# Substitutions in a minibinder against a TerB family protein

The target is a TerB family tellurite resistance protein from Flavobacteriales.

Target sequence: MSKSNKTIAGYHILMLLSTIDEDFDSRADNIIREYLSDESPFPLNLDQDLEEIINLESTELEKHFVSKVEDFYDDSTPEEREQFIEVAKKLIRADEDITDCENAFYKILLKTFRAKDQAQA

Starting binder sequence: MKEEALERIRRALAEIFSSSSDPLHQQRRFLKLYMKVMNSPDISPELKEEAKEIFYAAFRFMRERSRQ

Co-folded model of the target and the binder:
């Protein structure tokens, strides 16, 4: 099976979300691994996707993130988007830092979903 | 232009590749280190360019060793 646009977009989103927290732990690995295995029954080689991210200029990173969120939105159902938000919240431990949340990517994720919802109304 | 920062980066990358064979774990640690360095206000643009070359070389090595 080839990778779906939603699955690839989700990888980009979650990997970038996970870079903001200073602490590293295996919890984030497991969350992302679960997402990928739920979306694809076959092992995925995502080296090219990581290469795309590290080849971006710093000024391109936010635009890239928005683009991937839009790709996810366009290839997902409302239920899948609600489920994805829960994955993102677990990944960044939003329940502990969300009120003072410094994760700019998470804020952009929510804003972009809302903007896409309004555009489709 | 002593190179303690670059040597720290090389050592951190070697640790990433030697401490786990899990590709996702390696990719995450690699990206976190990359972003930490590239977003640091304490690292000059010239040093960031040198670091990028180290990161790109390490990425190619990681990809070659994990090729399926």
């Amino acid at each position: 099976m080839s990778k779906s646009n939603k699955t690839i977009a989700g990888y980009h989103i979650l990997m970038l979300l996970s870079t903001i927290d200073e602490d590293f732990d295996s919890r984030a690995d497991n969350i992302i691994r679960e997402y990928l295995s739920d979306e694809s029954p076959f092992p995925l080689n995502l080296d090219q996707d990581l290469e795309e991210i590290i080849n971006l200029e710093s000024t391109e990173l936010e635009k890239h993130f928005v683009s991937k969120v839009e790709d996810f939105y366009d290839d997902s159902t409302p239920e899948e988007r609600e489920q994805f938000i829960e994955v993102a919240k677990k990944l960044i431990r939003a329940d502990e830092d969300i009120t003072d949340c410094e994760n700019a990517f998470y804020k952009i994720l929510l804003k972009t979903f809302r903007a896409k919802d309004q555009a489709q109304a | 232009m002593k190179e303690e920062a670059l040597e720290r980066i090389r050592r951190a990358l070697a640790e990433i590749f030697s401490s786990s064979s899990d590709p996702l774990h390696q990719q995450r640690r690699f990206l976190k280190l990359y972003m930490k360095v590239m977003n640091s206000p304490d690292i000059s643009p010239e040093l960031k360019e040198e670091a990028k070359e180290i990161f790109y070389a390490a990425f190619r090595f990681m990809r070659e060793r994990s090729r399926q």

All structures and binding effects described here are computed, not measured.

## Ala57→Glu

The starting design serves as the first parent, the design against which a variant is compared. Its Ala57, in helix 3, makes no lasting contact with the target. With glutamate in this position, predicted affinity is neither raised nor lowered, and the parent is retained. Glu57 also finds no steady partner, which probably explains why the added charge goes unfelt.

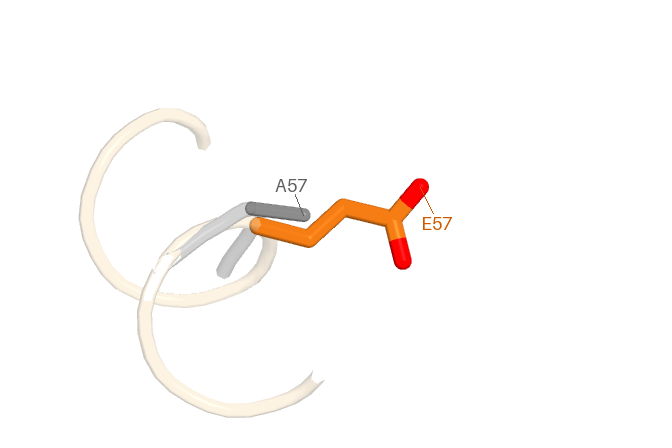
Ala57→Glu, with the old side chain gray and the new one orange; target residues, blue in close-ups, are too distant to appear here. Dashes in these pictures mark polar contacts in a single prediction; the text goes by what most predictions agree on, which may be fewer bonds.

## Tyr34→Val and Met35→Asn

Both substitutions lie in helix 2. Binder Tyr34 rests against target Ile54 and hydrogen-bonds to its backbone, while binder Met35 touches target Thr19 and Leu61. The variant's predicted binding is worse than the parent's, and it is set aside.

The shorter side chains only graze those partners, and the backbone bond from position 34 disappears, although binder Tyr56 gains a hydrogen bond to target Asn55. Poorer coverage of a largely nonpolar surface is a plausible cause, but neither substitution can be singled out.

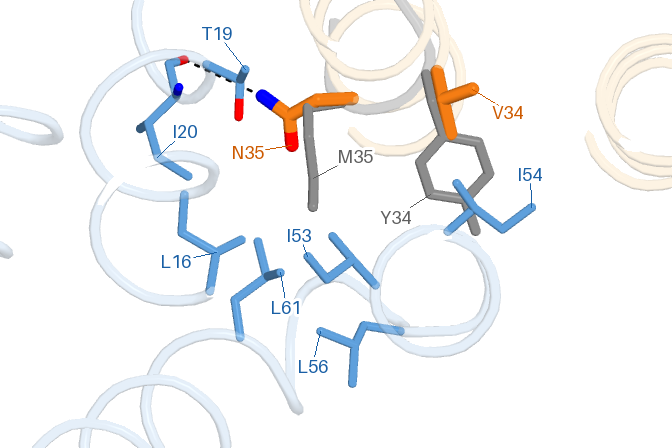
Tyr34→Val and Met35→Asn, with target residues including Thr19, Ile54 and Leu61.

## Tyr34→Glu

Here binder Tyr34, the partner of target Ile54, is replaced alone. When introduced into the parent, glutamate is predicted to impair binding, so tyrosine stays. Glu34 still touches target Ile54 but makes no bond to its backbone. A charged carboxylate cannot donate a hydrogen bond as the tyrosine hydroxyl can, and it probably suits an aliphatic neighbour less well than an aromatic ring does.

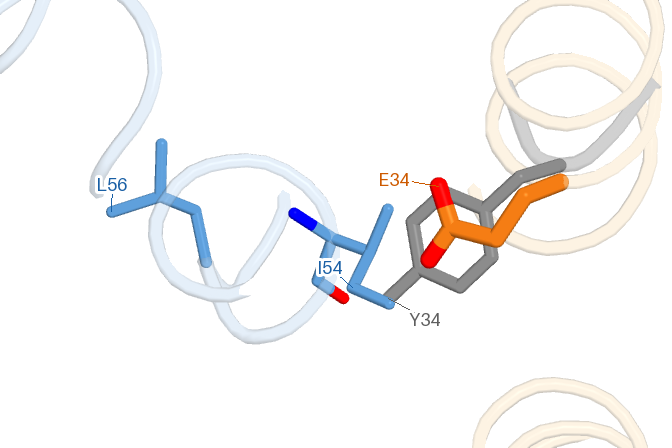
Tyr34→Glu beside target Ile54 and Leu56.

## His25→Asn and Gln27→Leu

In helix 2, binder His25 contacts target Phe24 and Asp29, hydrogen-bonding to the latter. Binder Gln27 hydrogen-bonds to target Tyr11 and Asp47 and lies against Leu50. With both replaced, predicted affinity is greatly lowered, and the pair is discarded.

The variant cannot be placed reliably on the target, so its contacts are unknown. Leucine cannot reproduce the side-chain hydrogen bonds of glutamine, and asparagine may fall short of where histidine reaches; either or both could be responsible.

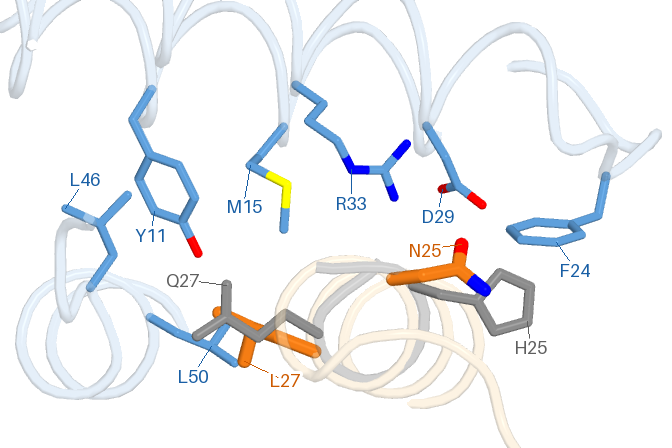
His25→Asn and Gln27→Leu laid onto the parent's pose, with target residues including Tyr11, Phe24, Asp29 and Leu50.

## Arg29→Met

Binder Arg29, in helix 2, leans on target Phe24. The methionine variant is judged equivalent to the parent in predicted binding and is not adopted. Met29 keeps the contact with that ring, though binder His25 loses its own. Methionine can presumably stand in for the aliphatic stem of arginine.

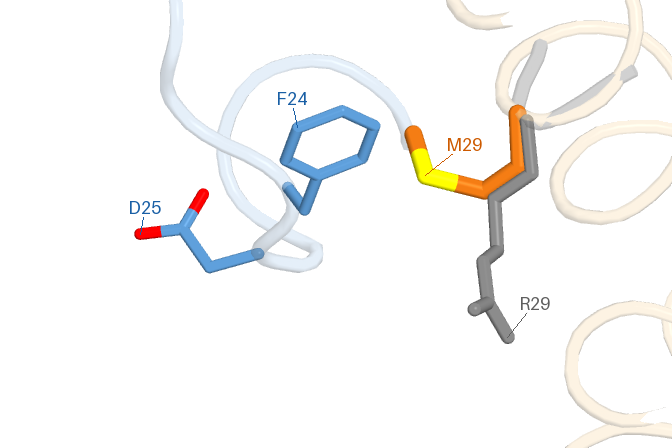
Arg29→Met near target Phe24 and Asp25.

## Pro23→Tyr

Binder Pro23, early in helix 2, has no steady partner on the target. Introducing tyrosine has no appreciable effect on predicted binding, and proline is kept. Tyr23 touches and hydrogen-bonds to target Asp47, but binder Gln27 loses its bond to that residue, and binder Lys32 its bond to the backbone of target Ser18. The gains and losses may simply cancel.

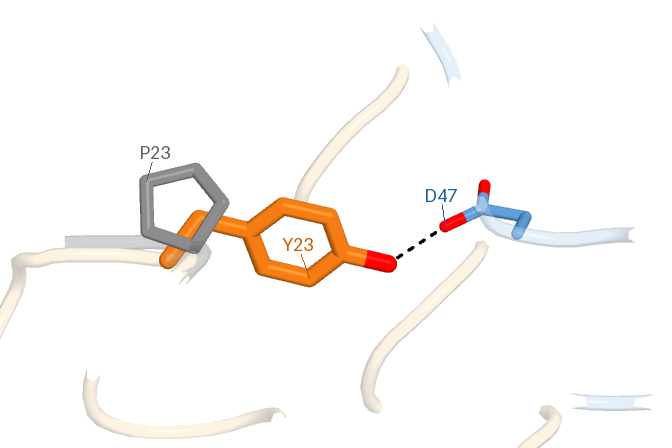
Pro23→Tyr next to target Asp47.

## Arg28→Pro and Lys32→Arg

In helix 2, binder Arg28 lies against target Met15, Ser18 and Ala28, bonds to the Asp25 backbone and forms a salt bridge with Asp29. Binder Lys32 touches target Thr19 and bonds to the backbones of Ser18 and Asp21. With both substituted, predicted affinity is about level with that of the parent, which stands.

Pro28 meets target Met15, Asp29 and Ile32, and Arg32 meets target Phe24, but neither retains the polar bonds. Compensation may come from elsewhere: binder Arg29 takes up a salt bridge with target Asp29, while binder Leu24 and Gln27 reach target Leu36 and Leu46, respectively.

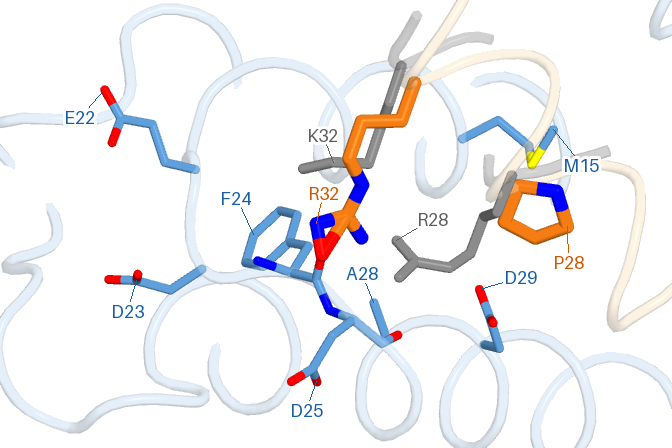
Arg28→Pro and Lys32→Arg, with target residues including Met15, Phe24 and Asp29.

## Met35→Val and Arg63→Lys

Binder Met35 covers target Thr19 and Leu61, while binder Arg63, in helix 3, touches target Asp47 and forms a salt bridge with Glu51. Compared with the parent, this variant is predicted to bind worse, and it is dropped.

Both new residues keep the same partners, so the contacts offer no clear explanation. Elsewhere, binder Asp22 approaches the like charge of target Asp29, and binder His25 and Lys32 lose their links to target Phe24 and Ser18. Valine's low helix propensity might contribute, but its effect is not isolated.

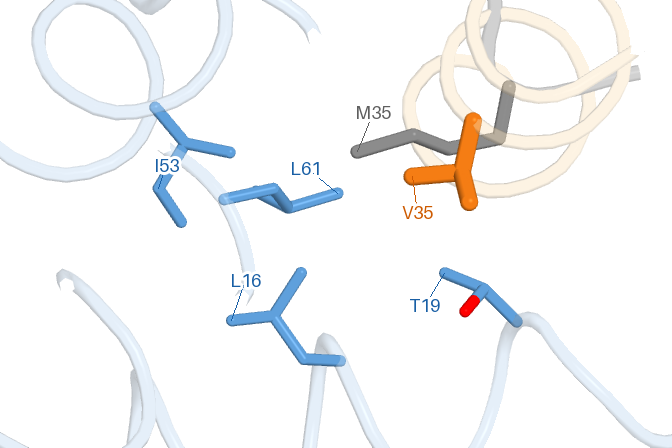
Met35→Val among target Leu16, Thr19, Ile53 and Leu61.

## Ser21→Lys

Binder Ser21 sits in the loop before helix 2 and makes no persistent target contact. Lysine leaves predicted binding essentially unchanged and is not carried forward. It too fails to engage the target, suggesting that extra positive charge is of little use without a partner.

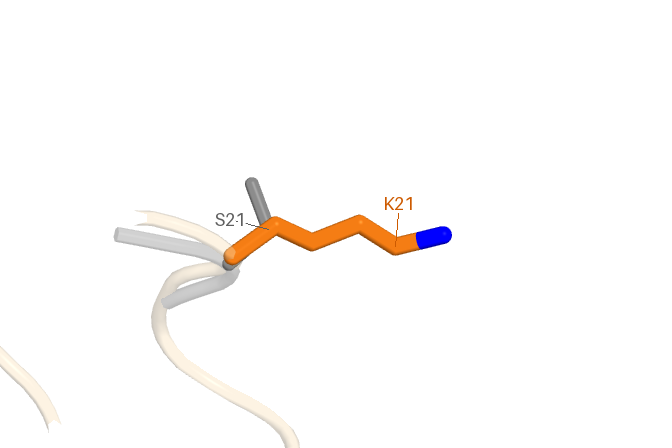
Ser21→Lys, with no target residue near enough to be drawn.

## Asp22→Trp and Tyr34→Trp

Binder Asp22, in the same loop, forms a salt bridge with target Arg33, and binder Tyr34 holds target Ile54. With tryptophan at both positions, predicted affinity falls far below the parent's, and neither substitution is kept.

No dependable bound arrangement emerges. Tryptophan lacks both the charge of aspartate and the hydroxyl of tyrosine, and its bulk may be hard to accommodate, but the loss cannot be apportioned between the sites.

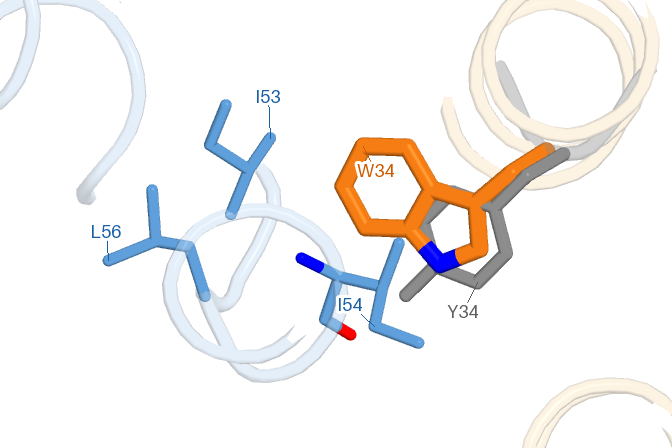
Tyr34→Trp with target Ile53, Ile54 and Leu56.

## Leu24→Val and Arg63→Val

Binder Leu24, in helix 2, sits against target Ile32 and Arg33; binder Arg63 touches target Asp47 and pairs with Glu51. The double valine variant is predicted to bind better, and it becomes the parent.

Val24 keeps both of leucine's partners and adds target Asp29. Val63 still touches target Asp47 but gives up the salt bridge, which therefore appears dispensable in this combination. A compact side chain may fit more comfortably at either site, though neither substitution is tested alone.

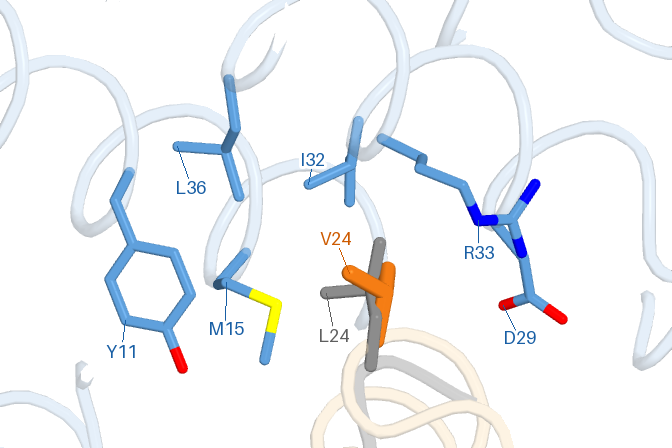
Leu24→Val, with target residues including Asp29, Ile32, Arg33 and Leu36.

## Arg29→Met in the Val24/Val63 background

In the new parent, binder Arg29 only brushes target Phe24. Introduced here, methionine has no clear effect on predicted binding, and arginine remains. Met29 settles more fully against the ring, but binder Arg28 loses contact with target Ile32, and binder Asp22 nears the negative charge of target Asp29. These shifts may offset any benefit from closer packing.

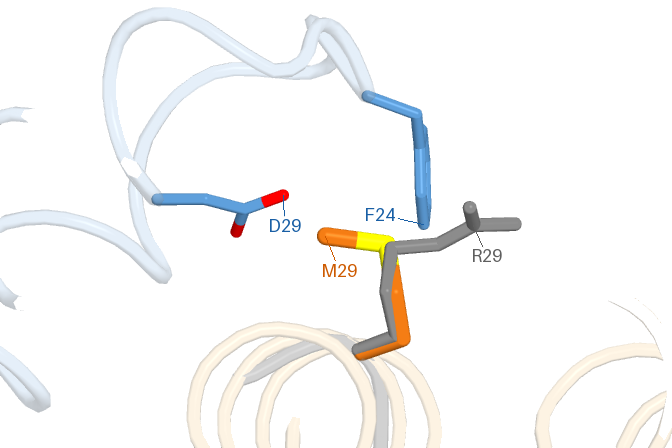
Arg29→Met beside target Phe24 and Asp29.

## Arg28→His

Binder Arg28 now contacts target Met15, Ser18, Ala28 and Ile32, alongside its bond to the Asp25 backbone and its salt bridge with Asp29. With histidine in its place, predicted affinity is raised, and this variant becomes the parent.

His28 lies against target Met15, Ser18, Ala28, Asp29 and Ile32, and exchanges the former polar links for hydrogen bonds to Ser18 and Asp29. Nearby, binder Val24 trades target Asp29 for Leu36, and binder Arg29 comes to rest on target Asp29. The compact ring probably suits this partly polar site because it can fill space and form hydrogen bonds with less flexibility to surrender than arginine.

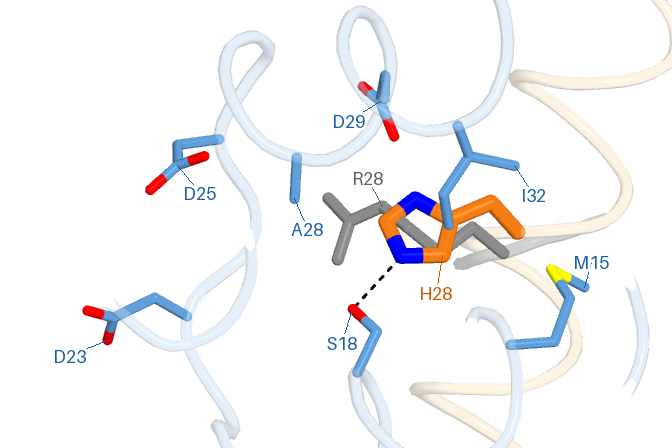
Arg28→His, with target residues including Met15, Ser18, Asp29 and Ile32.

## Met1→Ser

Met1, at the binder's amino terminus, has no stable contact with the target. The serine variant is judged better than the parent in predicted binding and replaces it. Ser1 makes no stable contact either, so the interface contacts do not explain the gain.

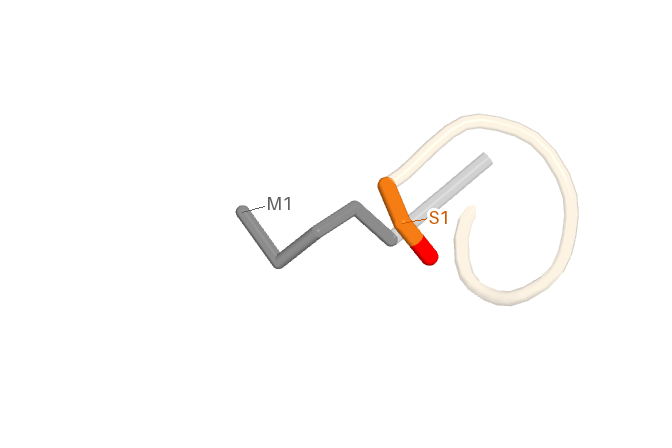
Met1→Ser, with no target residue within drawing distance.

## His28→Arg

This substitution restores the original residue where binder His28 hydrogen-bonds to target Ser18 and Asp29. When introduced into the parent, it is predicted to impair binding severely, and histidine is retained.

Arg28 touches the same neighbours and regains its salt bridge to target Asp29 and its bond to the Asp25 backbone. However, target Ser18 loses its hydrogen bonds from binder positions 28 and 32, and binder Val24 parts from target Leu36. The reversal supports the inference that fit matters more than positive charge at this position.

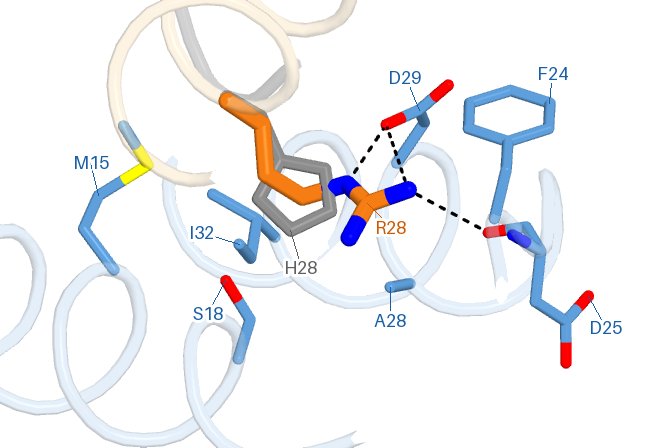
His28→Arg, with target residues including Ser18, Asp25 and Asp29.

## Arg29→Met and Lys52→Arg

In this parent, binder Arg29 lies against target Phe24 and Asp29 and forms a salt bridge with the latter. Binder Lys52, in helix 3, just reaches target Glu57. With both replaced, predicted affinity is lowered, and the parent is kept.

Met29 retains only target Phe24, Arg52 grazes target Ile54, and binder Lys32 and Lys36 lose contact with target Glu22. Methionine now removes a salt bridge that the earlier parents lack, which could explain why it is tolerated in them, although Lys52→Arg may also be responsible.

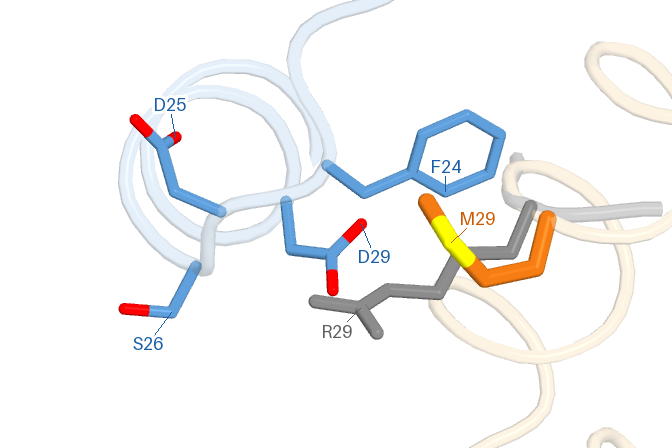
Arg29→Met with target Phe24, Asp25, Ser26 and Asp29.

## The design carrying Met1→Ser, Leu24→Val, Arg28→His and Arg63→Val

The best design overall combines these four substitutions. It is predicted to bind far better than the starting design, and its interface is modelled with confidence.

Final binder sequence: SKEEALERIRRALAEIFSSSSDPVHQQHRFLKLYMKVMNSPDISPELKEEAKEIFYAAFRFMVERSRQ

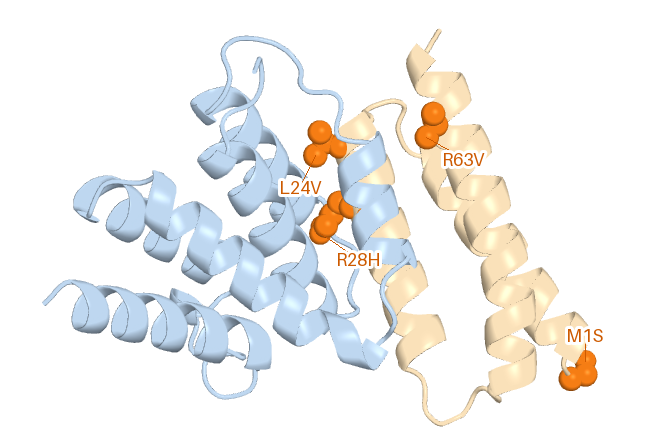
The final complex, with the target pale blue, the binder pale orange and the side chains that differ from the start as orange spheres.

The predictions favor an interface carried by binder helix 2 and supported by helix 3. The clearest preference is for histidine at position 28, hydrogen-bonded to target Ser18 and Asp29. Around it, the favored design keeps polar side chains with specific partners: binder Gln27 with target Tyr11 and Asp47, binder Asp22 and Arg29 with target Arg33 and Asp29, respectively, and binder Lys32 with the target backbone.

Larger hydrophobic and aromatic residues cover the rest. Binder Leu31 and Met35 span target Met15, Thr19, Leu50 and Leu61, while binder Phe30, Tyr34, Tyr56 and Phe59 surround target Ile54, both tyrosines bonding to its backbone. Valines at binder positions 24 and 63 are favored as a pair, as is serine at position 1 for reasons that remain unclear.

The predictions disfavor arginine in place of binder His28 and glutamate in place of binder Tyr34. Paired substitutions also suggest caution in shortening binder Met35, replacing His25 and Gln27 together, putting tryptophan at both 22 and 34, or removing Arg29 once it forms its salt bridge.